# Designing a minibinder against methylated-DNA/protein-cysteine methyltransferase

The target is methylated-DNA/protein-cysteine methyltransferase from Pseudomonadota.

Target sequence: MPMQIVWQNDVVGELTKQRIAVLNAELVLSCVGEVIVDASWQLPIAQSSADQSVFTKQVQAYLLNPGGNSLEVRLLSQGTPYSQKIWQALLEIPFGEVLSYSALAFKMGSGPRAVAQACKNNPYAGIIPCHRVVAKNGIGGFMGQSKGEMVALKHRLLAYERGMFESAK

Starting binder sequence: MLSPDNESRAVVLVFLFSKQLRQRGEDPDADDPADEELTAASQERPPALRFADPSVAELRRAVRRLRRAIRVAEAARQ

Predicted structure:
């Protein structure tokens, strides 16, 4: 089931955060009312625990099994028209699959560096699956890092998705 | 003075612009050049740059102006 995104052009309300445990990491959603204005991966914080709301459970369930779950989210519209095109193309990469930066750039009539920058600037990590874009000779960077724990998380996300995709056959 | 709705929007914009500064390797809370110097640079920017991605200086200026407006609105509520 594809995720339903309802794009918002304005937000009013208090800025809050919700944390969703995923594969030994947290996806942190920054929200204004029901509208998500940022989603970022973070490593576990010693005192942190995942929120247990109906919504956070729905997001977690979708991220781990989009074939068996549906999700509707409200996202604040952000970025340049170019970045929005790239992010839309990321949404079209199926769960369990990847594209290289070069392949995505070719598809979009763009260059790999520009595509990589748009992926780095993705405001909605996890929801817009920038982890599904890799370098031709390796996994590439993630969340602005070229090595370390965020790249390890990218490996876990892709390995998990591939395993689930194969099981669903 | 900011209305409650516009204060909310300003807080969100500070959050988002601060994130953009961090993505560029900048500290959103770093001390800026003197207000006069920053204001003069802002007034000298050509109109065409208004359609490009904001520079670090534009982001810092926006954050500072928004924070000031938020502080004024908070003080008015007492």
């Amino acid at each position: 089931m594809p995720m339903q995104i309802v794009w918002q052009n304005d937000v009013v309300g208090e800025l809050t955060k919700q944390r969703i445990a995923v594969l030994n990491a947290e996806l942190v959603l920054s929200c204004v009312g029901e509208v998500i204005v940022d989603a970022s991966w973070q490593l576990p914080i010693a005192q942190s625990s995942a929120d247990q709301s109906v919504f956070t459970k729905q997001v977690q369930a979708y991220l781990l099994n989009p074939g068996g779950n549906s999700l509707e989210v409200r996202l604040l519209s952000q970025g340049t028209p170019y970045s929005q095109k790239i992010w839309q193309a990321l949404l079209e990469i199926p769960f369990g699959e990847v594209l290289s930066y070069s392949a995505l750039a070719f598809k979009m009539g763009s260059g790999p560096r520009a595509v990589a920058q748009a992926c780095k600037n993705n405001p909605y990590a996890g929801i817009i699956p920038c982890h599904r874009v890799v370098a031709k000779n390796g996994i590439g960077g993630f969340m602005g890092q070229s090595k370390g724990e965020m790249v390890a998380l990218k490996h876990r996300l892709l390995a998990y998705e591939r395993g689930m995709f194969e099981s669903a056959k | 003075m900011l209305s409650p709705d516009n204060e909310s929007r300003a807080v969100v914009l500070v959050f988002l612009f601060s994130k953009q500064l961090r993505q560029r390797g900048e500290d959103p809370d770093a001390d800026d050049p003197a207000d006069e110097e920053l204001t003069a640079a802002s007034q000298e920017r050509p109109p065409a740059l208004r359609f490009a991605d904001p520079s670090v200086a534009e982001l810092r200026r926006a954050v500072r102006r928004l924070r000031r407006a938020i502080r004024v609105a908070e003080a008015a509520r007492q």

All structures and effects described here come from comparing computed models of the complex, and none has been measured.

## Design 1: K19M

The starting binder is our first template, the best design so far, on which replacements are made. K19M replaces Lys19 in its first helix, a residue that rests against the target's Asp38 and forms a salt bridge with it.

In comparison to the template, the binder carrying K19M shows a large loss of predicted affinity, and it has no reliable binding pose. Methionine is about as long as lysine but uncharged, so the lost pairing with Asp38 is the likely cause.

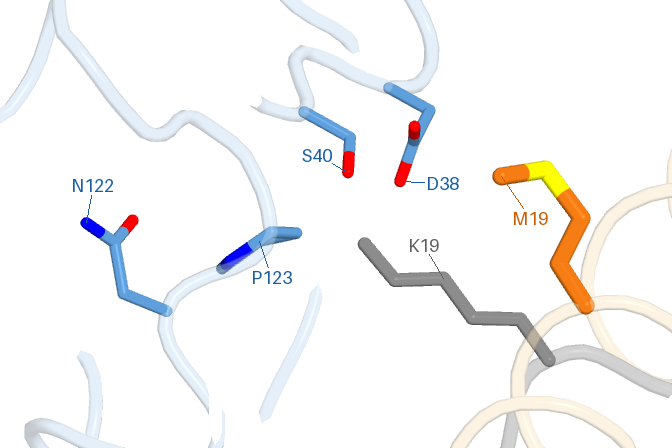
K19M near the target's Asp38, Ser40, Asn122 and Pro123, with the old side chain in gray, the new one in orange and target residues in blue. Dashes in these pictures mark polar contacts in a single prediction; only those that persist from model to model count as bonds in the text.

## Design 2: F51H and R65Q

The binder's Phe51 lies in its third helix and Arg65 in its fourth. Neither makes a steady contact with the target.

This variant's affinity is estimated to be higher than the template's. His51 and Gln65 make no steady contact either, so their contacts do not explain the gain, and we cannot credit one over the other. Both are carried forward in the new template.

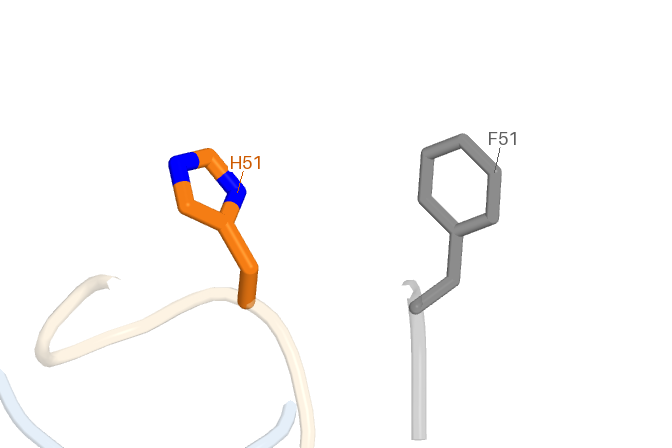
F51H, with no target residue near enough to be drawn.

## Design 3: F15L

Phe15, in the binder's first helix, lies against the target's Leu15, Ser30 and Asp38.

Following F15L, the binder is expected to bind far less tightly, and its placement becomes uncertain. Leucine is still hydrophobic, but it is smaller and has no flat ring. It probably cannot cover the same surface.

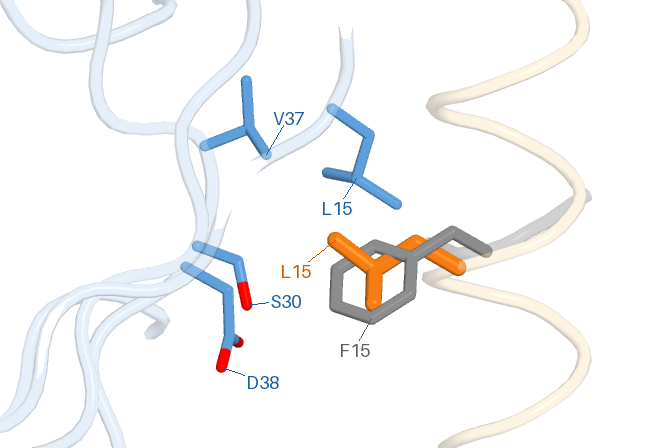
F15L beside the target's Leu15, Ser30, Val37 and Asp38.

## Design 4: S8H and L16E

Both replacements fall in the binder's first helix. Ser8 touches the target's Val12 and hydrogen-bonds to the backbone of its Gly13, while Leu16 leans on the target's Gln78.

Relative to the template, this binder shows a steep drop in predicted affinity, with no dependable pose. Histidine may be too bulky for a site so near the target's backbone, and glutamate puts a charge where a hydrophobic side chain sat. Either or both could be responsible.

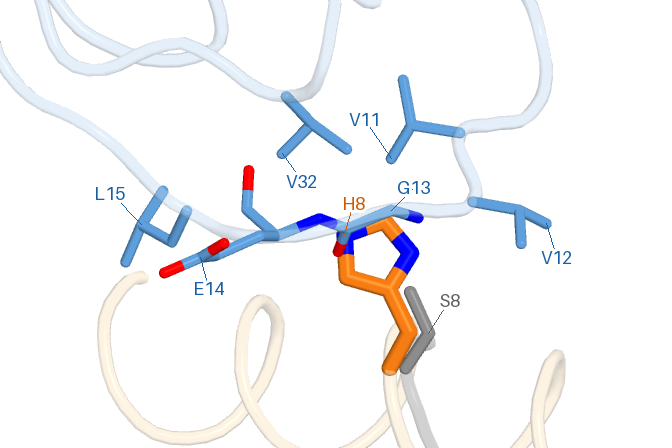
S8H near the target's Val11, Val12, Gly13, Glu14, Leu15 and Val32.

## Design 5: R9L and A52L

Arg9, in the binder's first helix, lies along the target's Asp10 and Val12 and forms a salt bridge with Asp10. Ala52, in a binder loop, only grazes the target's Thr80.

The variant's affinity is estimated to be far below the template's, and no convincing complex forms in the model. Leucine cannot reproduce arginine's charged, hydrogen-bonding tip, which makes R9L a plausible cause, although A52L may contribute.

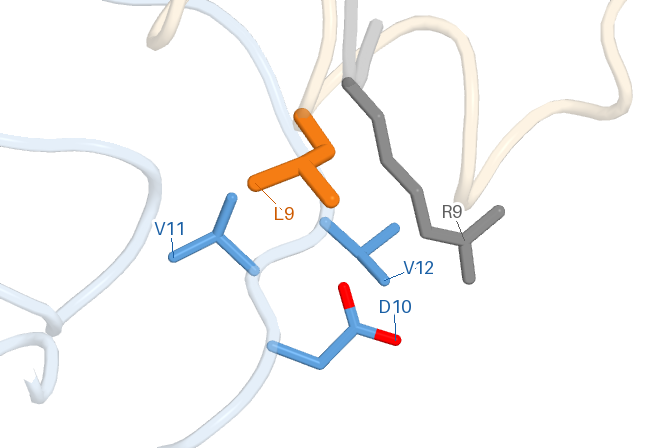
R9L beside the target's Asp10, Val11 and Val12.

## Design 6: R9N

Here the binder's Arg9, partner of the target's Asp10 and Val12, is replaced on its own.

With R9N, the binder is predicted to hold the target much more weakly, and its pose is unresolved. Asparagine can form hydrogen bonds, but it is short and neutral. Polarity alone appears to be no substitute for arginine.

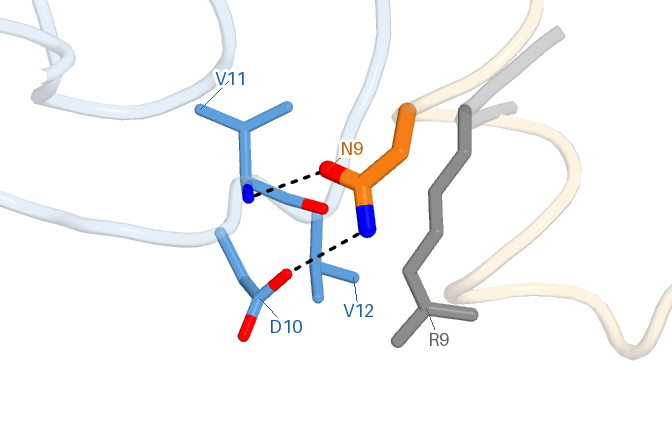
R9N beside the target's Asp10, Val11 and Val12.

## Design 7: R9S and K19F

The binder's Arg9 pairs with the target's Asp10, and its Lys19 with the target's Asp38. In the current template, Lys19 also hydrogen-bonds to the target's Ser40.

Compared with the template, this binder suffers a large loss of computed affinity and has no trustworthy pose. Neither serine nor phenylalanine can form a salt bridge. The result agrees with the single replacements at these positions, though it cannot apportion the loss.

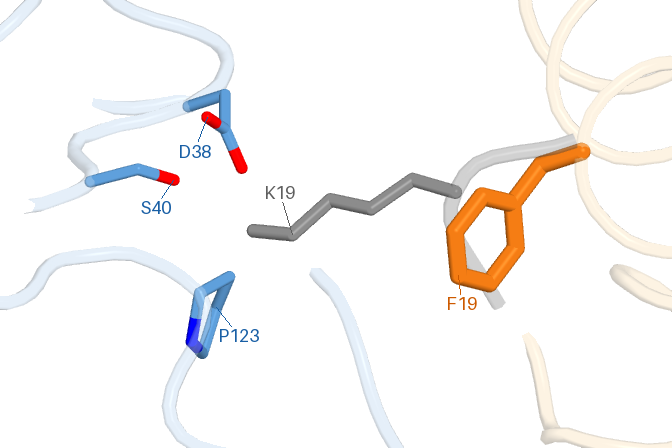
K19F near the target's Asp38, Ser40 and Pro123.

## Design 8: S8T and K19M

The binder's Ser8 sits against the target's Val12 and bonds to the Gly13 backbone. Its Lys19 engages the target's Asp38 and Ser40.

The estimated affinity is far lower than the template's, and the binder finds no well-defined position. K19M alone was enough to do this to the starting binder. We therefore learn little about threonine, which keeps serine's hydroxyl and adds a methyl group.

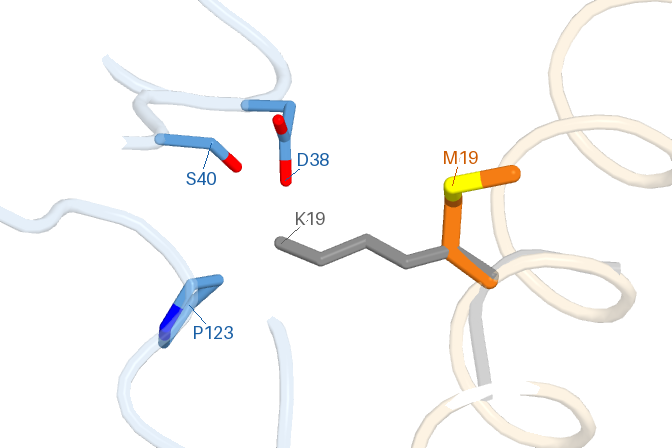
K19M near the target's Asp38, Ser40 and Pro123.

## Design 9: F15L and S55T

The binder's Phe15 covers the target's Leu15, Ser30 and Asp38. Ser55, in a binder loop, has no lasting contact with the target.

After these replacements, the binder is expected to bind much less tightly, without a reliable pose. F15L behaves the same way alone, so losing the ring is probably sufficient, and S55T does not compensate.

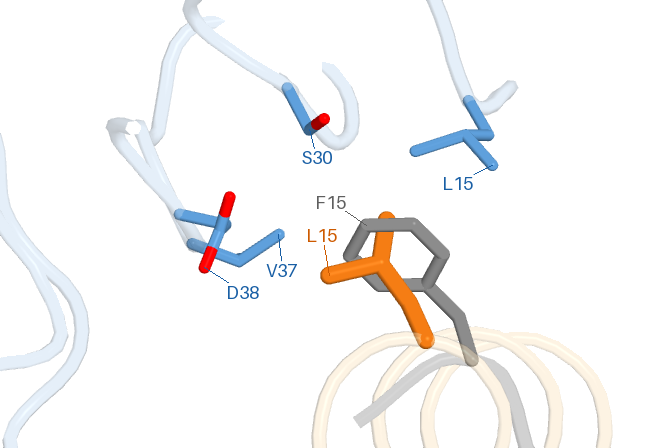
F15L beside the target's Leu15, Ser30, Val37 and Asp38.

## Design 10: D5L and S8V

Asp5 and Ser8 lie about a turn apart on the binder's first helix. Both touch the target's Val12, and Ser8 adds its hydrogen bond to the Gly13 backbone.

Against the template, this binder shows a large fall in predicted affinity, and the model cannot place it with confidence. Hydrophobic side chains might seem good neighbours for the target's valine, but Val8 has no hydroxyl to offer Gly13. That may be the cost, although D5L cannot be excluded.

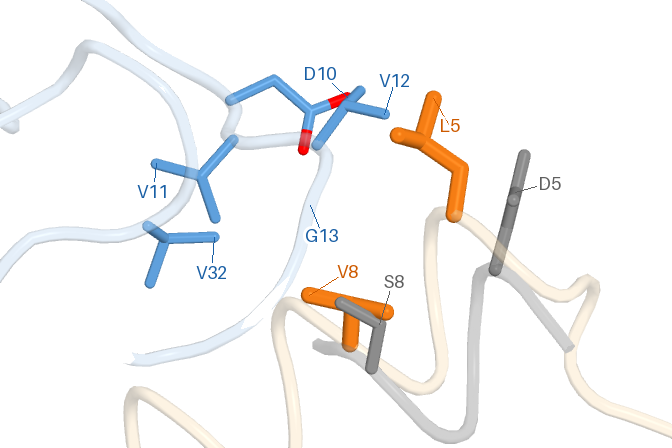
S8V and D5L near the target's Asp10, Val11, Val12, Gly13 and Val32.

## Design 11: D53L

Asp53 sits in a binder loop and just brushes the target's Thr80.

The D53L variant's affinity is estimated to be far lower than the template's. Leu53 makes the same faint contact, while the binder's Arg9 no longer packs against the target's Val12. These small changes do not readily explain so large a loss. Aspartate may help shape the loop, with effects on how the binder sits.

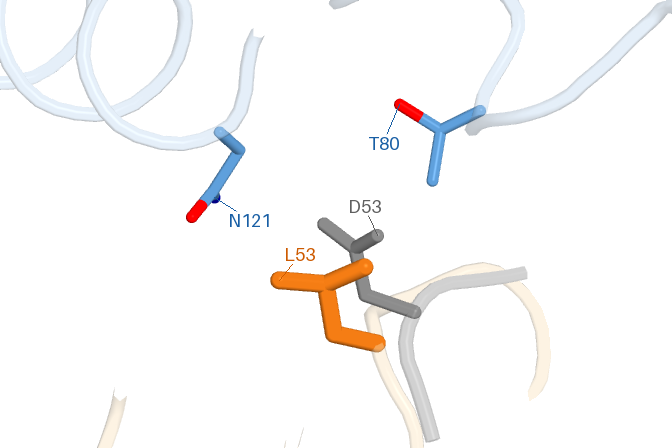
D53L near the target's Thr80 and Asn121.

## Design 12: F15P

This replacement returns to the binder's Phe15 and its contacts with the target's Leu15, Ser30 and Asp38.

Following F15P, the binder is predicted to bind far more weakly, with no clear pose. Like leucine, proline lacks the broad aromatic face. It also has no backbone amide hydrogen, so it may distort the first helix.

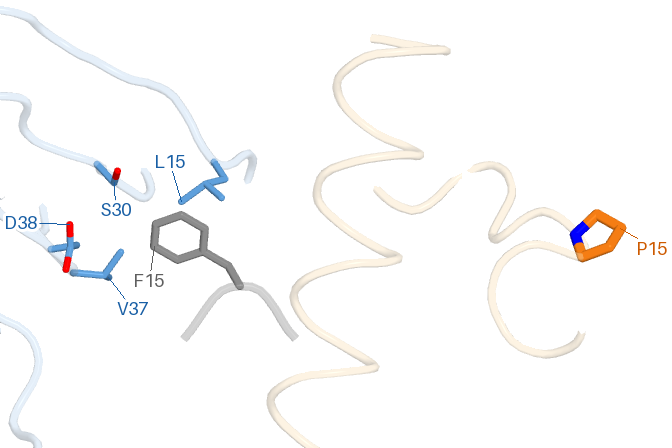
F15P beside the target's Leu15, Ser30, Val37 and Asp38.

## Design 13: R9A and L49F

The binder's Arg9 reaches the target's Asp10 and Val12. Leu49, in the binder's third helix, makes no consistent target contact.

In comparison to the template, this binder loses much of its predicted affinity, and its pose is uncertain. Alanine removes both the charge and most of the packing surface at position 9. This could account for the result, leaving the effect of L49F unknown.

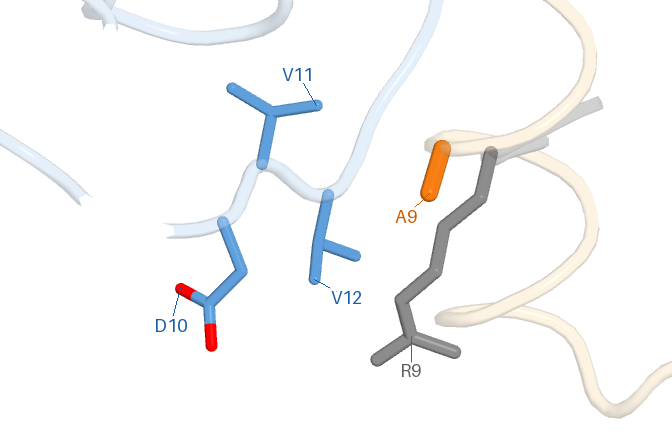
R9A beside the target's Asp10, Val11 and Val12.

## Design 14: R9K

Lysine now takes the place of the binder's Arg9, which packs against the target's Val12 and forms the salt bridge with its Asp10.

The R9K variant's affinity is estimated to be far below the template's, and no dependable pose emerges. Lysine keeps the positive charge, so charge alone is apparently insufficient. Taken together, the replacements at position 9 suggest a need for arginine's longer reach and its flat guanidinium group, which can donate hydrogen bonds to both oxygens of a carboxylate.

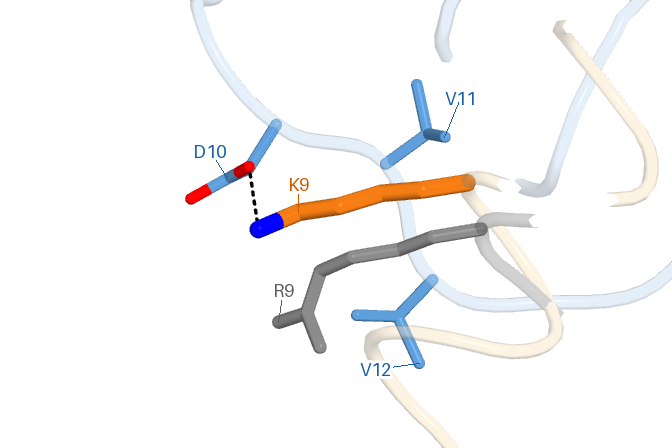
R9K beside the target's Asp10, Val11 and Val12.

## Design 15: R50I

Arg50, in the binder's third helix, makes only glancing contact with the target's Thr80 and Pro81.

Following R50I, the binder is expected to bind more tightly. Ile50 packs against the target's Leu76, and its backbone hydrogen-bonds to that of the target's Gly79. The neighbouring binder residue, His51, now touches the target's Ser77 and Gln78 and hydrogen-bonds to the Ser77 backbone.

A compact hydrophobic side chain probably suits Leu76 better than a long charged one, letting this part of the binder settle against the target. R50I is carried forward in the new template.

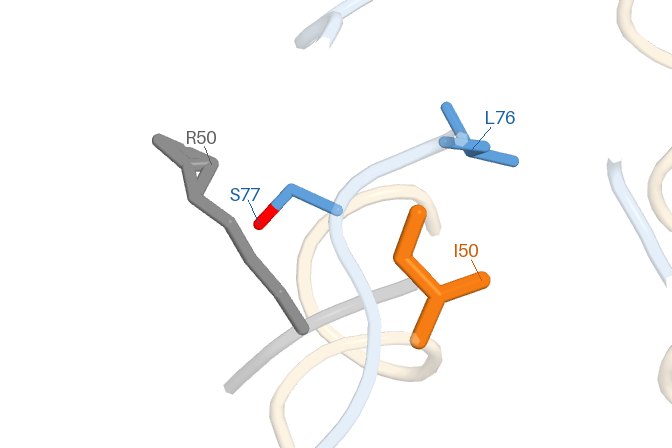
R50I near the target's Leu76 and Ser77.

## Design 16: Q20R

Gln20, in the binder's first helix, has no steady contact with the target.

Compared with the template, the binder carrying Q20R shows essentially no change in predicted affinity. Arg20 does form a hydrogen bond to the target's Gln78, but such a bond may do little more than replace those made with water. The template keeps Gln20.

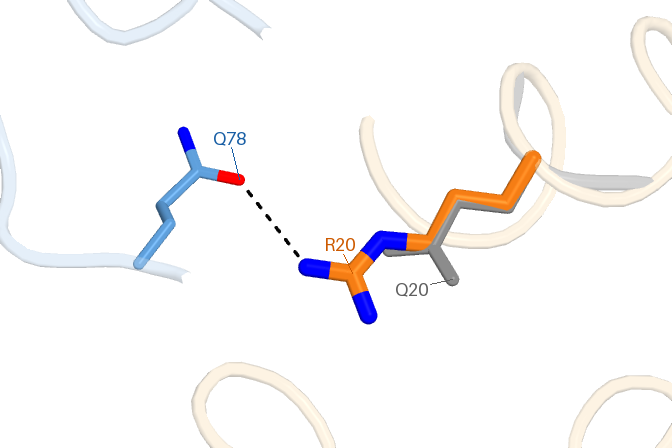
Q20R beside the target's Gln78.

## The resulting binder

The best design overall is Design 15, which carries R50I, F51H and R65Q. Its modelled interface is confident, and its predicted binding is far better than that of the starting binder.

Final sequence: MLSPDNESRAVVLVFLFSKQLRQRGEDPDADDPADEELTAASQERPPALIHADPSVAELRRAVRQLRRAIRVAEAARQ

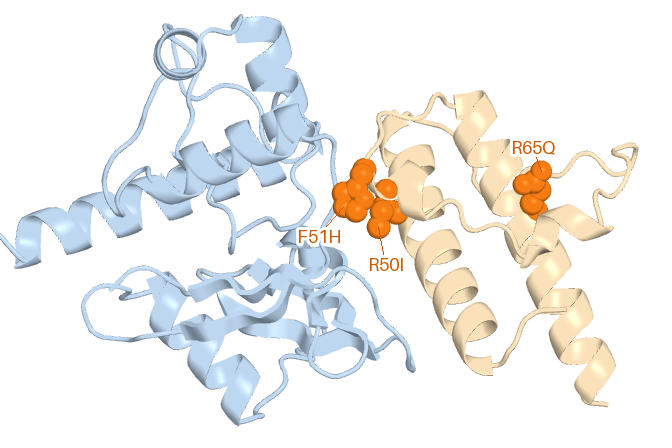
The whole final complex, with the target in pale blue, the binder in pale orange and side chains that differ from the start as orange spheres.

## What this target wants from a binder

The predictions favor keeping the contact face of the binder's first helix. Position 9 calls for arginine opposite the target's Asp10, and even lysine does not substitute. Position 15 calls for a large aromatic side chain such as phenylalanine over the target's Leu15, Ser30 and Asp38. Position 19 favors lysine, whose charged tip meets the target's Asp38 and Ser40.

Around these, the binder's Asp5 and Ser8 rest on the target's Val12, with Ser8 also bonding to the Gly13 backbone. The binder's Val12 meets the target's Val11 and Val32, and its Leu16 meets the target's Val37 and Gln78. Keeping them is prudent, but none was replaced on its own.

The predictions also favor a second patch against the target's stretch from Leu76 to Gly79. Here the binder has hydrophobic isoleucine at position 50 and hydrogen-bonding histidine at 51, although histidine's own contribution was never isolated.

The models argue against removing either salt bridge, putting leucine or proline at position 15, or exchanging the loop residue Asp53 for leucine. An added hydrogen bond, such as the one from binder position 20 to the target's Gln78, need not raise predicted affinity.